# Side-chain recognition between a helical minibinder and immunity protein 26

The target is immunity protein 26 of a polymorphic toxin system from Pectobacteriaceae, possibly a single domain of it. Every structure and binding effect described here comes from calculation, and none has been observed in an experiment.

Target sequence: MIDMNADIISNTSIGNIVLGENIERYLNYMYSNHVVRYFDYFLPDDEKRMAYVIDETITIGTLSNGLIKSVGCNEKYKGCYMNSLRTGMRMSDIIKLTDNQRIFNGCIIVNDDFGFSIDLPAPYDEIADDIEHVPLELILKEIRVSDYY

The starting design is a 92-residue helical minibinder: KIVDKYLSTKDPELKIKIKRLIKRALKAYDYALKFGKDLDTEEGKKQYEIRKLQIKFGNFDDFLEKVKNSEFAEIINEWVEKDNESLKKLLQ

The predicted pose of the binder on its target:
């Protein structure tokens, strides 16, 4: 059951959509109960991926065989990571609520938890190397969970 | 090549432009790896090694200094070139 209030669980799920499961588990439910937008896209490895956007809030990223590898959410999402972090917070709030932060490939990683990431908006996703490069008042609108490698 | 050019460039504006190219490519290939690139392939293993080095050295400049004389510098150069080629195709 897809839930816009469910906890954000690192390496695992957003909205009760579980990494490592096949999108087929969710297809009938989501098309029956939600507004779904579907498209495919290519990454530099020229492999096709698919995206399912649920209620303009949650984005599910899959391989061509339907395997769910990424789930993201925007500021319409209500659930929190560890009862604290959510979309729509300021950079200063993230610093106050976490022990450490680092910039990694255009995202903020907190407490060395690479299964949970906060997207940096342009231009900071391409220029920020350290937290000091990110304005404290910047609103961070997108969160993602993915498998750690 | 691109890593050496970045590290040696003194012009702040050009250095930022080169940084953006490298960061964009690193980000794009990290997404490809997260989408289950097969770690049994030589390419997948090298992508995973680069990710581990990024995590280990933390800082963008420190990471590039550590890999500048290794095969990973050439791999990053290929990534930047391919990422730019893919972007050109998308804008067609």
């Amino acid at each position: 059951m897809i839930d816009m209030n469910a906890d954000i669980i690192s390496n695992t799920s957003i909205g009760n959509i579980v990494l490592g499961e096949n999108i087929e588990r969710y297809l009938n439910y989501m098309y029956s109960n939600h507004v779904v937008r579907y498209f495919d896209y290519f990454l530099p490895d020229d492999e096709k991926r698919m995206a399912y956007v649920i209620d303009e809030t949650i984005t599910i990223g899959t391989l061509s065989n339907g395997l769910i590898k990424s789930v993201g959410c925007n500021e319409k999402y209500k659930g929190c990571y560890m009862n604290s972090l959510r979309t729509g917070m300021r950079m200063s709030d993230i610093i106050k609520l976490t022990d450490n932060q680092r910039i990694f490939n255009g995202c903020i990683i907190v407490n060395d938890d690479f299964g949970f990431s906060i997207d940096l908006p342009a231009p900071y996703d391409e220029i920020a190397d350290d937290i000091e490069h990110v304005p404290l008042e910047l609103i961070l609108k997108e969160i993602r969970v993915s498998d750690y490698y | 090549k691109i890593v050496d050019k970045y590290l040696s460039t003194k012009d702040p504006e050009l250095k930022i432009k080169i940084k953006r190219l490298i960061k964009r490519a690193l980000k794009a290939y990290d997404y490809a790896l997260k989408f289950g690139k097969d770690l049994d392939t030589e390419e997948g293993k090298k992508q995973y090694e680069i990710r581990k080095l990024q995590i280990k050295f933390g800082n963008f400049d420190d990471f590039l200094e550590k890999v500048k004389n290794s095969e990973f510098a050439e791999i990053i150069n290929e990534w930047v070139e391919k990422d730019n080629e893919s972007l050109k195709k998308l804008l067609q």

Its helix 2 lies across the target. At one end, binder Lys19, Arg20, Lys23 and Lys27 form salt bridges with an acidic patch made of target Asp125, Glu126 and Asp129. At the other, binder Tyr31, Ala32 and Phe35 rest on the strands around target Leu43. From helix 3, binder Arg51, Gln54 and Ile55 gather around target Phe104, while Lys82 in helix 5 reaches target Pro44 and Asp46.

1. The first variant is Lys27Asp/Tyr48Glu/Phe60Met. Binder Lys27 lies against target Asn105 and pairs with Asp125, Tyr48 in helix 3 touches target Tyr149, and Phe60 in helix 4 touches target Asp129. The variant is predicted to bind far worse than the starting design and is dropped. The model cannot place it reliably, so its contacts are unknown. Repulsion between the new Asp27 and target Asp125 is plausible, though either companion mutation could contribute.

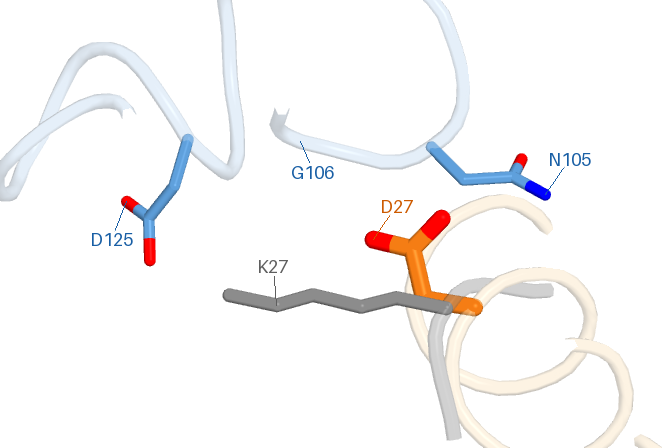
Lys27Asp near target Asn105, Gly106 and Asp125, with the old side chain gray, the new one orange and target residues blue. The close-ups each come from a single predicted structure, whose polar contacts are dashed; only those that persist from model to model count as bonds in the text.

2. In Arg24Met/Gln54Asn, the original Arg24 of helix 2 only grazes target Glu126, while Gln54 rests on target Phe104 and hydrogen-bonds to Asn105. Of the two designs, the starting one is the better predicted binder by far. Met24 settles against Glu126 and Asn54 keeps the glutamine's partners, but binder Arg51 loses its hydrogen bond to the backbone of target Tyr149, and Phe35 leaves target Lys69. These shifts hardly explain so large a loss, although removing a positive charge beside the acidic patch may matter.

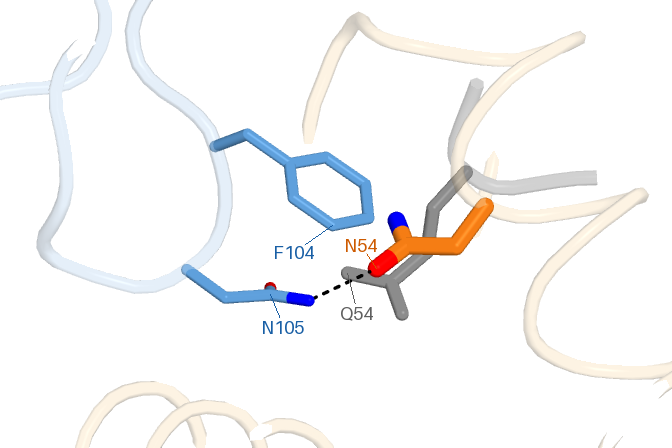
Gln54Asn beside target Phe104 and Asn105.

3. Lys27Tyr/Tyr31Gln/Ile55Pro replaces the lysine paired with target Asp125, a tyrosine that contacts target Leu43 and hydrogen-bonds to Arg144, and an isoleucine that lies on target Phe104 and Phe114 and makes a backbone hydrogen bond to Arg102. The modelled interaction suffers greatly. No dependable bound arrangement emerges. Proline may distort helix 3, and tyrosine cannot replace the salt bridge, but these effects cannot be separated.

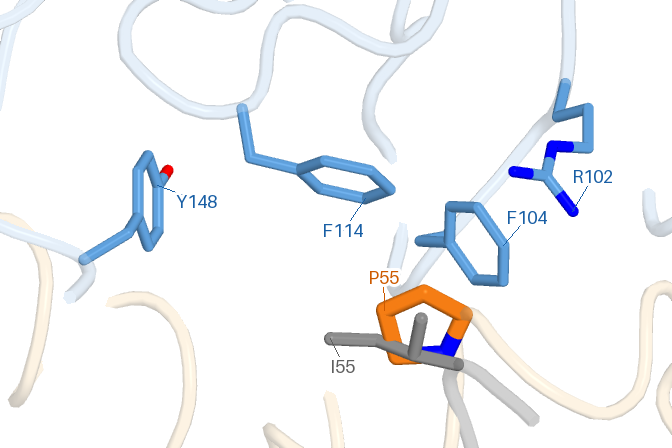
Ile55Pro with target Arg102, Phe104, Phe114 and Tyr148.

4. Lys37Met changes a residue in the loop after helix 2 that only brushes target Asp45 and Tyr149. This variant outperforms the starting design in predicted binding and becomes the best design so far. Met37 lies against Asp45. Nearby, binder Phe35 gains a backbone hydrogen bond to target Arg49 and contact with Arg144, while leaving Gly61 and Lys69, and binder Ala28 leaves target Pro44. The gain belongs to this single mutation. The lysine had no steady salt bridge to give up, and a long uncharged chain probably seats this end of the helix better.

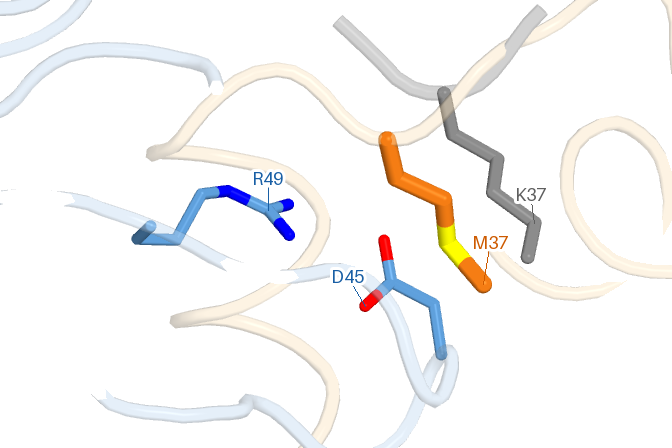
Lys37Met near target Asp45 and Arg49.

5. Next comes Arg24Ala/Arg51Ala/Lys82Arg. In the best design so far, binder Arg24 now forms a salt bridge with target Glu126, Arg51 lies on target Phe104 and Tyr148, and Lys82 bonds to target Asp46 and the Pro44 backbone. On this prediction, the mutations would make binding much weaker. Ala24 and Arg82 hold no lasting contact, Ala51 scarcely reaches the aromatic rings, and binder Tyr31 and Phe35 lose interactions with target Arg144. The damage may be cumulative. Position 82 shows that keeping a charge need not keep its salt bridge.

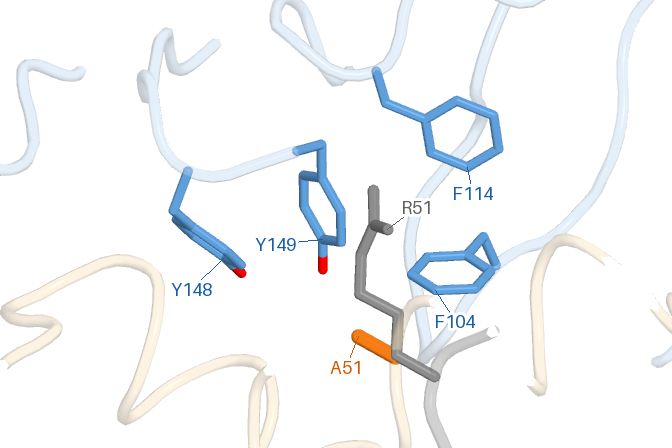
Arg51Ala with target Phe104, Phe114, Tyr148 and Tyr149.

6. Arg20Ser/Met37Val/Phe60Ile alters the arginine that pairs with target Glu126 and covers Ile127, the methionine on target Asp45, and a phenylalanine now only skimming target Asp129. The variant is set aside, with far poorer computed binding than the best design so far. Ser20 hardly reaches Glu126, Val37 loses Asp45, and Ile60 stays marginal. Binder Phe35 also gives up its newly gained contacts, despite small additions elsewhere. Serine and valine both appear too short for these sites.

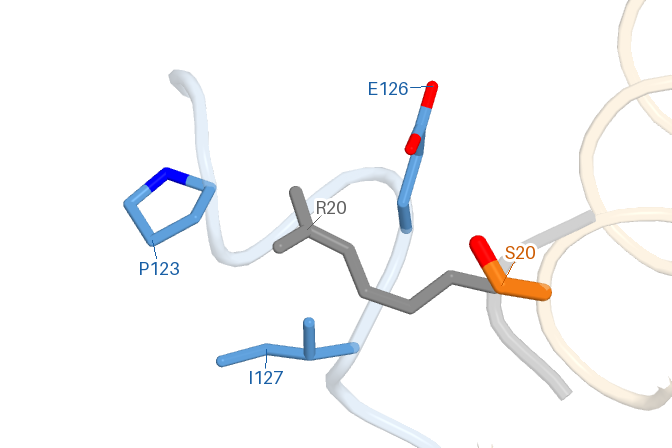
Arg20Ser near target Pro123, Glu126 and Ile127.

7. Phe35Glu/Arg51Met removes a ring that sits among target Tyr41, Leu43, Arg49, Ser70 and Arg144, together with the arginine on target Phe104 and Tyr148. Between this variant and the best design so far, the prediction favors the variant, and both mutations are carried forward. Glu35 hydrogen-bonds to Tyr41 and Ser70 while preserving contact with Leu43 and the backbone bond to Arg49. Met51 only grazes Phe104, and binder Tyr31 loses its hydrogen bond to target Arg144. A carboxylate plausibly suits a site lined with hydroxyls and flanked by arginines, though its share of the gain is not isolated.

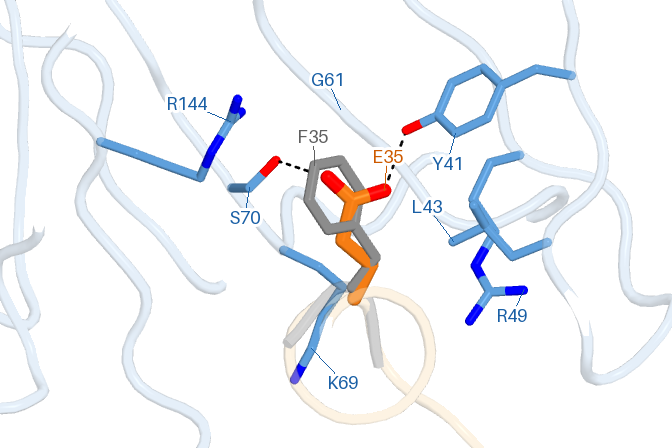
Phe35Glu among target Tyr41, Leu43, Arg49, Ser70 and Arg144.

8. Gln47Ala/Tyr48Ala/Leu87Glu affects two positions in helix 3 and one in helix 5, none now in steady contact with the target. The predicted interaction benefits, and this variant becomes the best design so far. Ala48 just brushes target Tyr148, while Ala47 and Glu87 remain off the interface. Direct contacts do not explain the gain. It may arise within the binder, since alanine favors helices and glutamate suits exposed positions.

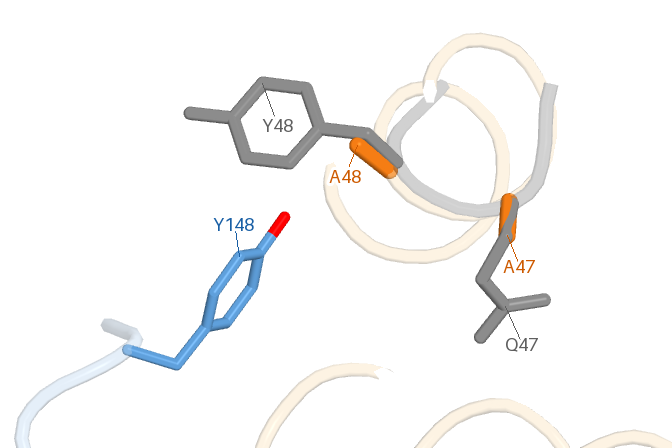
Tyr48Ala and Gln47Ala near target Tyr148.

9. In Leu33Phe/Glu35Gln/Leu39Tyr, both original leucines, one in helix 2 and one in the following loop, lie on target Tyr148, and Glu35 hydrogen-bonds to target Tyr41 and Ser70. The variant underperforms the best design so far in modelled binding. Phe33 stays on Tyr148, but Tyr39 loses its hold, and Gln35 keeps the bond to Tyr41 without the one to Ser70. New contacts from binder Asp30 and Lys34 to Tyr148 evidently do not compensate. Losing the charge at position 35 or the fit at position 39 could be responsible.

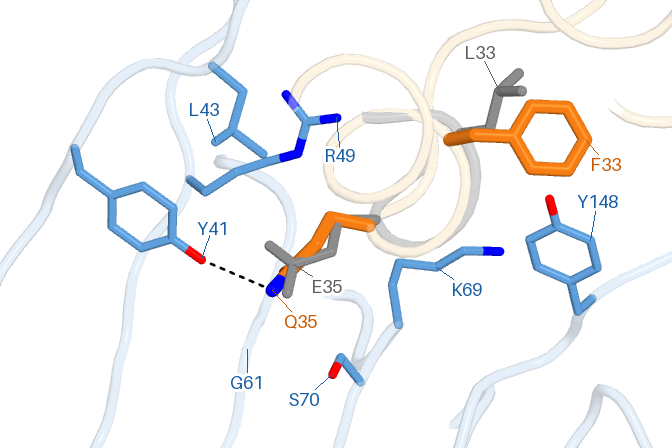
Glu35Gln and Leu33Phe with target Tyr41, Leu43, Arg49, Ser70 and Tyr148.

10. Tyr31Arg/Ile55Lys replaces a tyrosine now only lightly touching target Leu43 and Arg144, and the isoleucine on target Phe104, Phe114 and Tyr149. Predicted binding would be about the same, so the best design so far stands. Lys55 keeps the isoleucine's contacts and its backbone bond to target Arg102, probably because its methylene chain can lie along the rings. Arg31 rests on Leu43 but brings a like charge close to Arg144. Elsewhere, added packing may offset the loss of the bond from binder Glu35 to target Ser70.

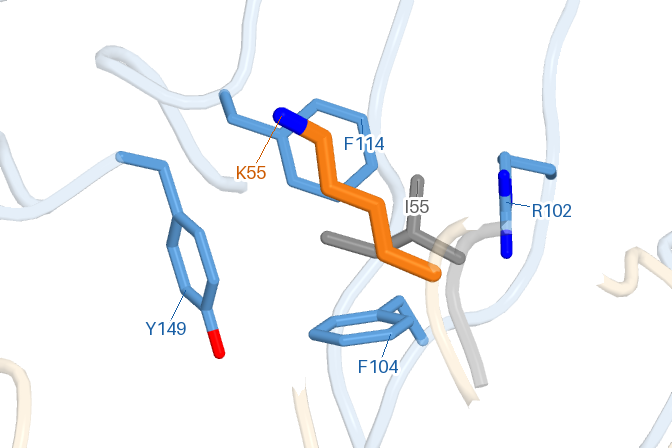
Ile55Lys with target Arg102, Phe104, Phe114 and Tyr149.

11. Lys19His/Tyr29Phe/Glu35Arg changes the lysine paired with target Asp129, a tyrosine on target Pro44, and the glutamate bonded to target Tyr41 and Ser70. The variant is computed to bind far worse than the best design so far and is discarded. His19 loses the salt bridge, while Phe29 stays on Pro44. Arg35 finds a salt bridge with target Asp119, but loses the bond to Ser70 and sits close to the positive Arg144. That repulsion and the missing Asp129 pairing are the likely costs.

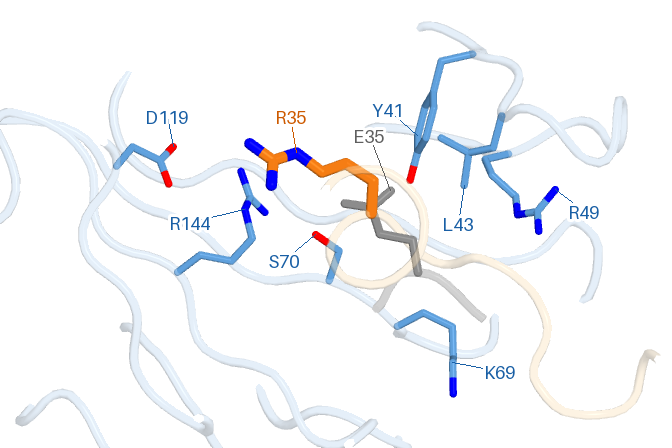
Glu35Arg among target Tyr41, Leu43, Ser70, Asp119 and Arg144.

12. Ala28Leu enlarges a helix 2 residue that touches target Pro44. Neither this variant nor the best design so far is the clearly better predicted binder, and alanine stays. Leu28 contacts the same proline, and binder Lys27 gains a salt bridge with target Glu126. The site seems to have room for leucine but no pocket to reward it.

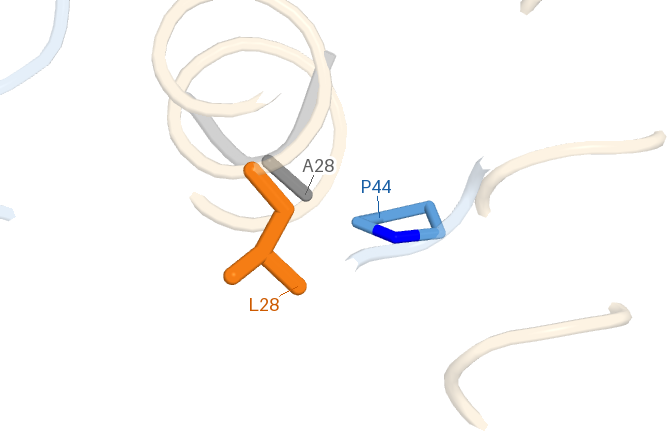
Ala28Leu beside target Pro44.

13. In Leu26His/Leu33Ala/Lys82Tyr, the original Leu26 of helix 2 grazes target Asn105, Leu33 lies on target Tyr148, and Lys82 bonds to target Asp46 and the Pro44 backbone. The computed interaction suffers relative to the best design so far. His26 remains peripheral and Ala33 still touches Tyr148. Tyr82 rests on Pro44 and hydrogen-bonds to Asp46, which may be a poor exchange for lysine's salt bridge and its bond to the backbone. The smaller side chain at position 33 may also contribute.

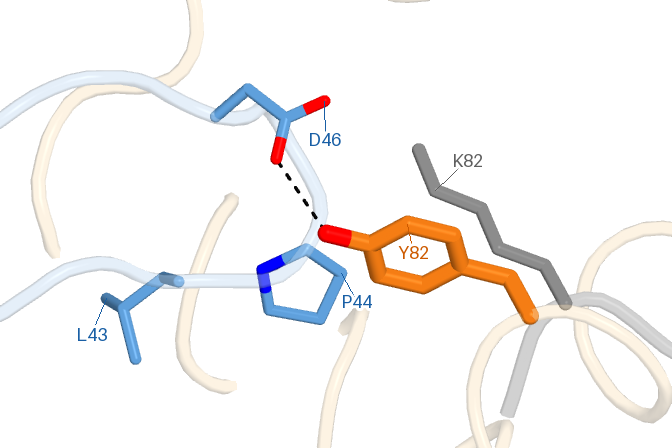
Lys82Tyr with target Leu43, Pro44 and Asp46.

14. Arg20Ile/Ile55Met/Gly58Gln changes the arginine on target Glu126 and Ile127, the isoleucine in the aromatic cluster around target Phe104, and a loop glycine that scarcely meets target Arg102. The variant roughly matches the best design so far in predicted binding and is not adopted. Ile20 covers Glu126 and Ile127 without a salt bridge, Met55 preserves the aromatic contacts, and Gln58 reaches Arg102. Binder Asp30 and Phe57 add hydrogen bonds to target Asn105 and Arg102, respectively. Since the serine variant fared badly, bulk at position 20 may matter more than charge, although these gains could mask a loss.

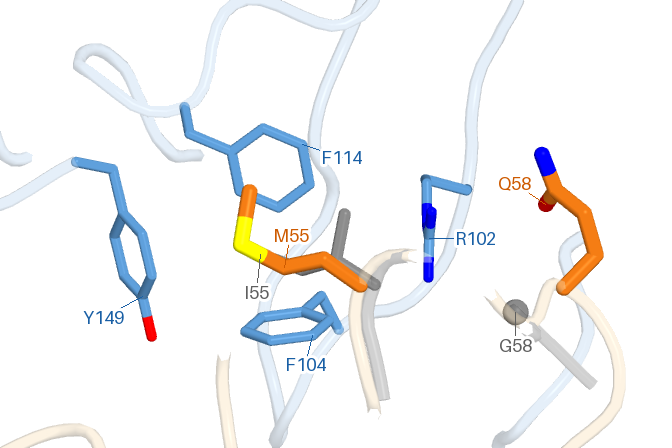
Ile55Met and Gly58Gln with target Arg102, Phe104, Phe114 and Tyr149.

15. Tyr29Asp/Asp30Tyr/Glu35Met replaces the tyrosine on target Pro44, an aspartate that touches target Phe104 and Asn105 and hydrogen-bonds to Tyr149, and the glutamate bonded to target Tyr41 and Ser70. Binding is expected to be weaker than in the best design so far. Asp29 barely reaches Pro44, and Tyr30 keeps its packing but loses the hydrogen bond. Met35 spreads over target Leu43, Arg49, Gly61, Thr62, Lys69 and Ser70 without side-chain hydrogen bonds. Broader contact apparently does not repay the combined losses.

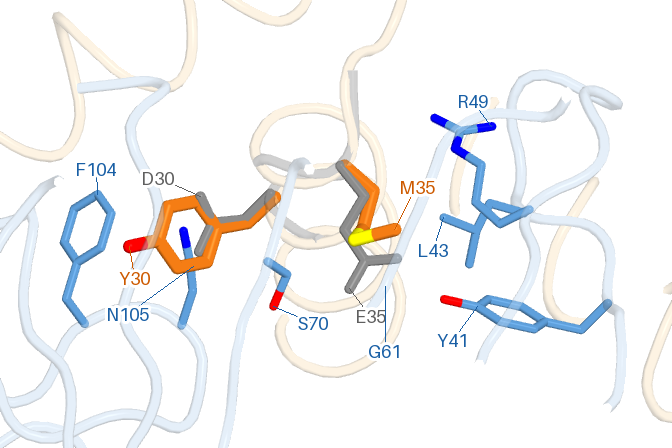
Glu35Met and Asp30Tyr with target Tyr41, Leu43, Arg49, Ser70, Phe104 and Asn105.

The best design overall is variant 8, which carries Phe35Glu/Lys37Met/Gln47Ala/Tyr48Ala/Arg51Met/Leu87Glu. It is predicted to bind far better than the starting design, and its interface is modelled with confidence.

Final sequence: KIVDKYLSTKDPELKIKIKRLIKRALKAYDYALKEGMDLDTEEGKKAAEIMKLQIKFGNFDDFLEKVKNSEFAEIINEWVEKDNESEKKLLQ

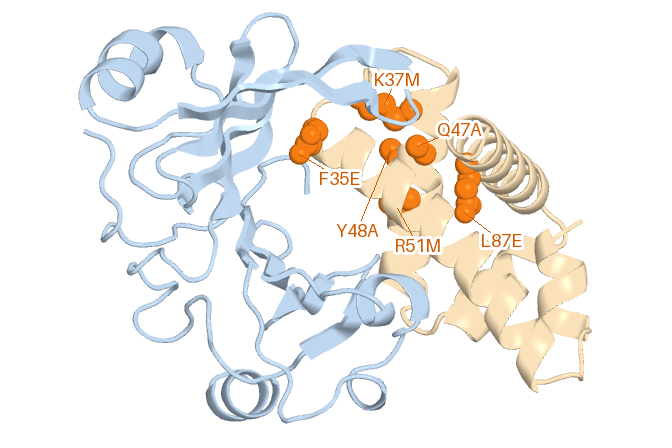
The final complex, with the target pale blue, the binder pale orange and the side chains that differ from the start as orange spheres.

The predictions favor a binder that presents long, basic side chains at positions 19, 20, 23, 24 and 27 to the target's Asp125, Glu126 and Asp129, with isoleucine a possible substitute at 20. At position 35 they favor glutamate, which hydrogen-bonds to target Tyr41 and Ser70, over phenylalanine, glutamine, methionine or arginine. They favor methionine at 37 against target Asp45, the only gain traced to a single mutation, and lysine at 82 beside target Asp46.

The target's Phe104, Phe114, Tyr148 and Tyr149 suit side chains with substantial aliphatic surface: leucine at binder positions 33 and 39, methionine at 51, and isoleucine, methionine or even lysine at 55. Among these contacts, binder Asp30 and Gln54 supply hydrogen bonds to target Tyr149 and Asn105, respectively. A ring at binder position 29 covers target Pro44, while alanine suffices at 28, 47 and 48.

The predictions disfavor an acid or aromatic ring at binder position 27, short side chains at 20, 24, 37 and 51, arginine at 35, proline at 55, and arginine or tyrosine at 82. Each of these cautions is an inference from variants carrying several mutations at once.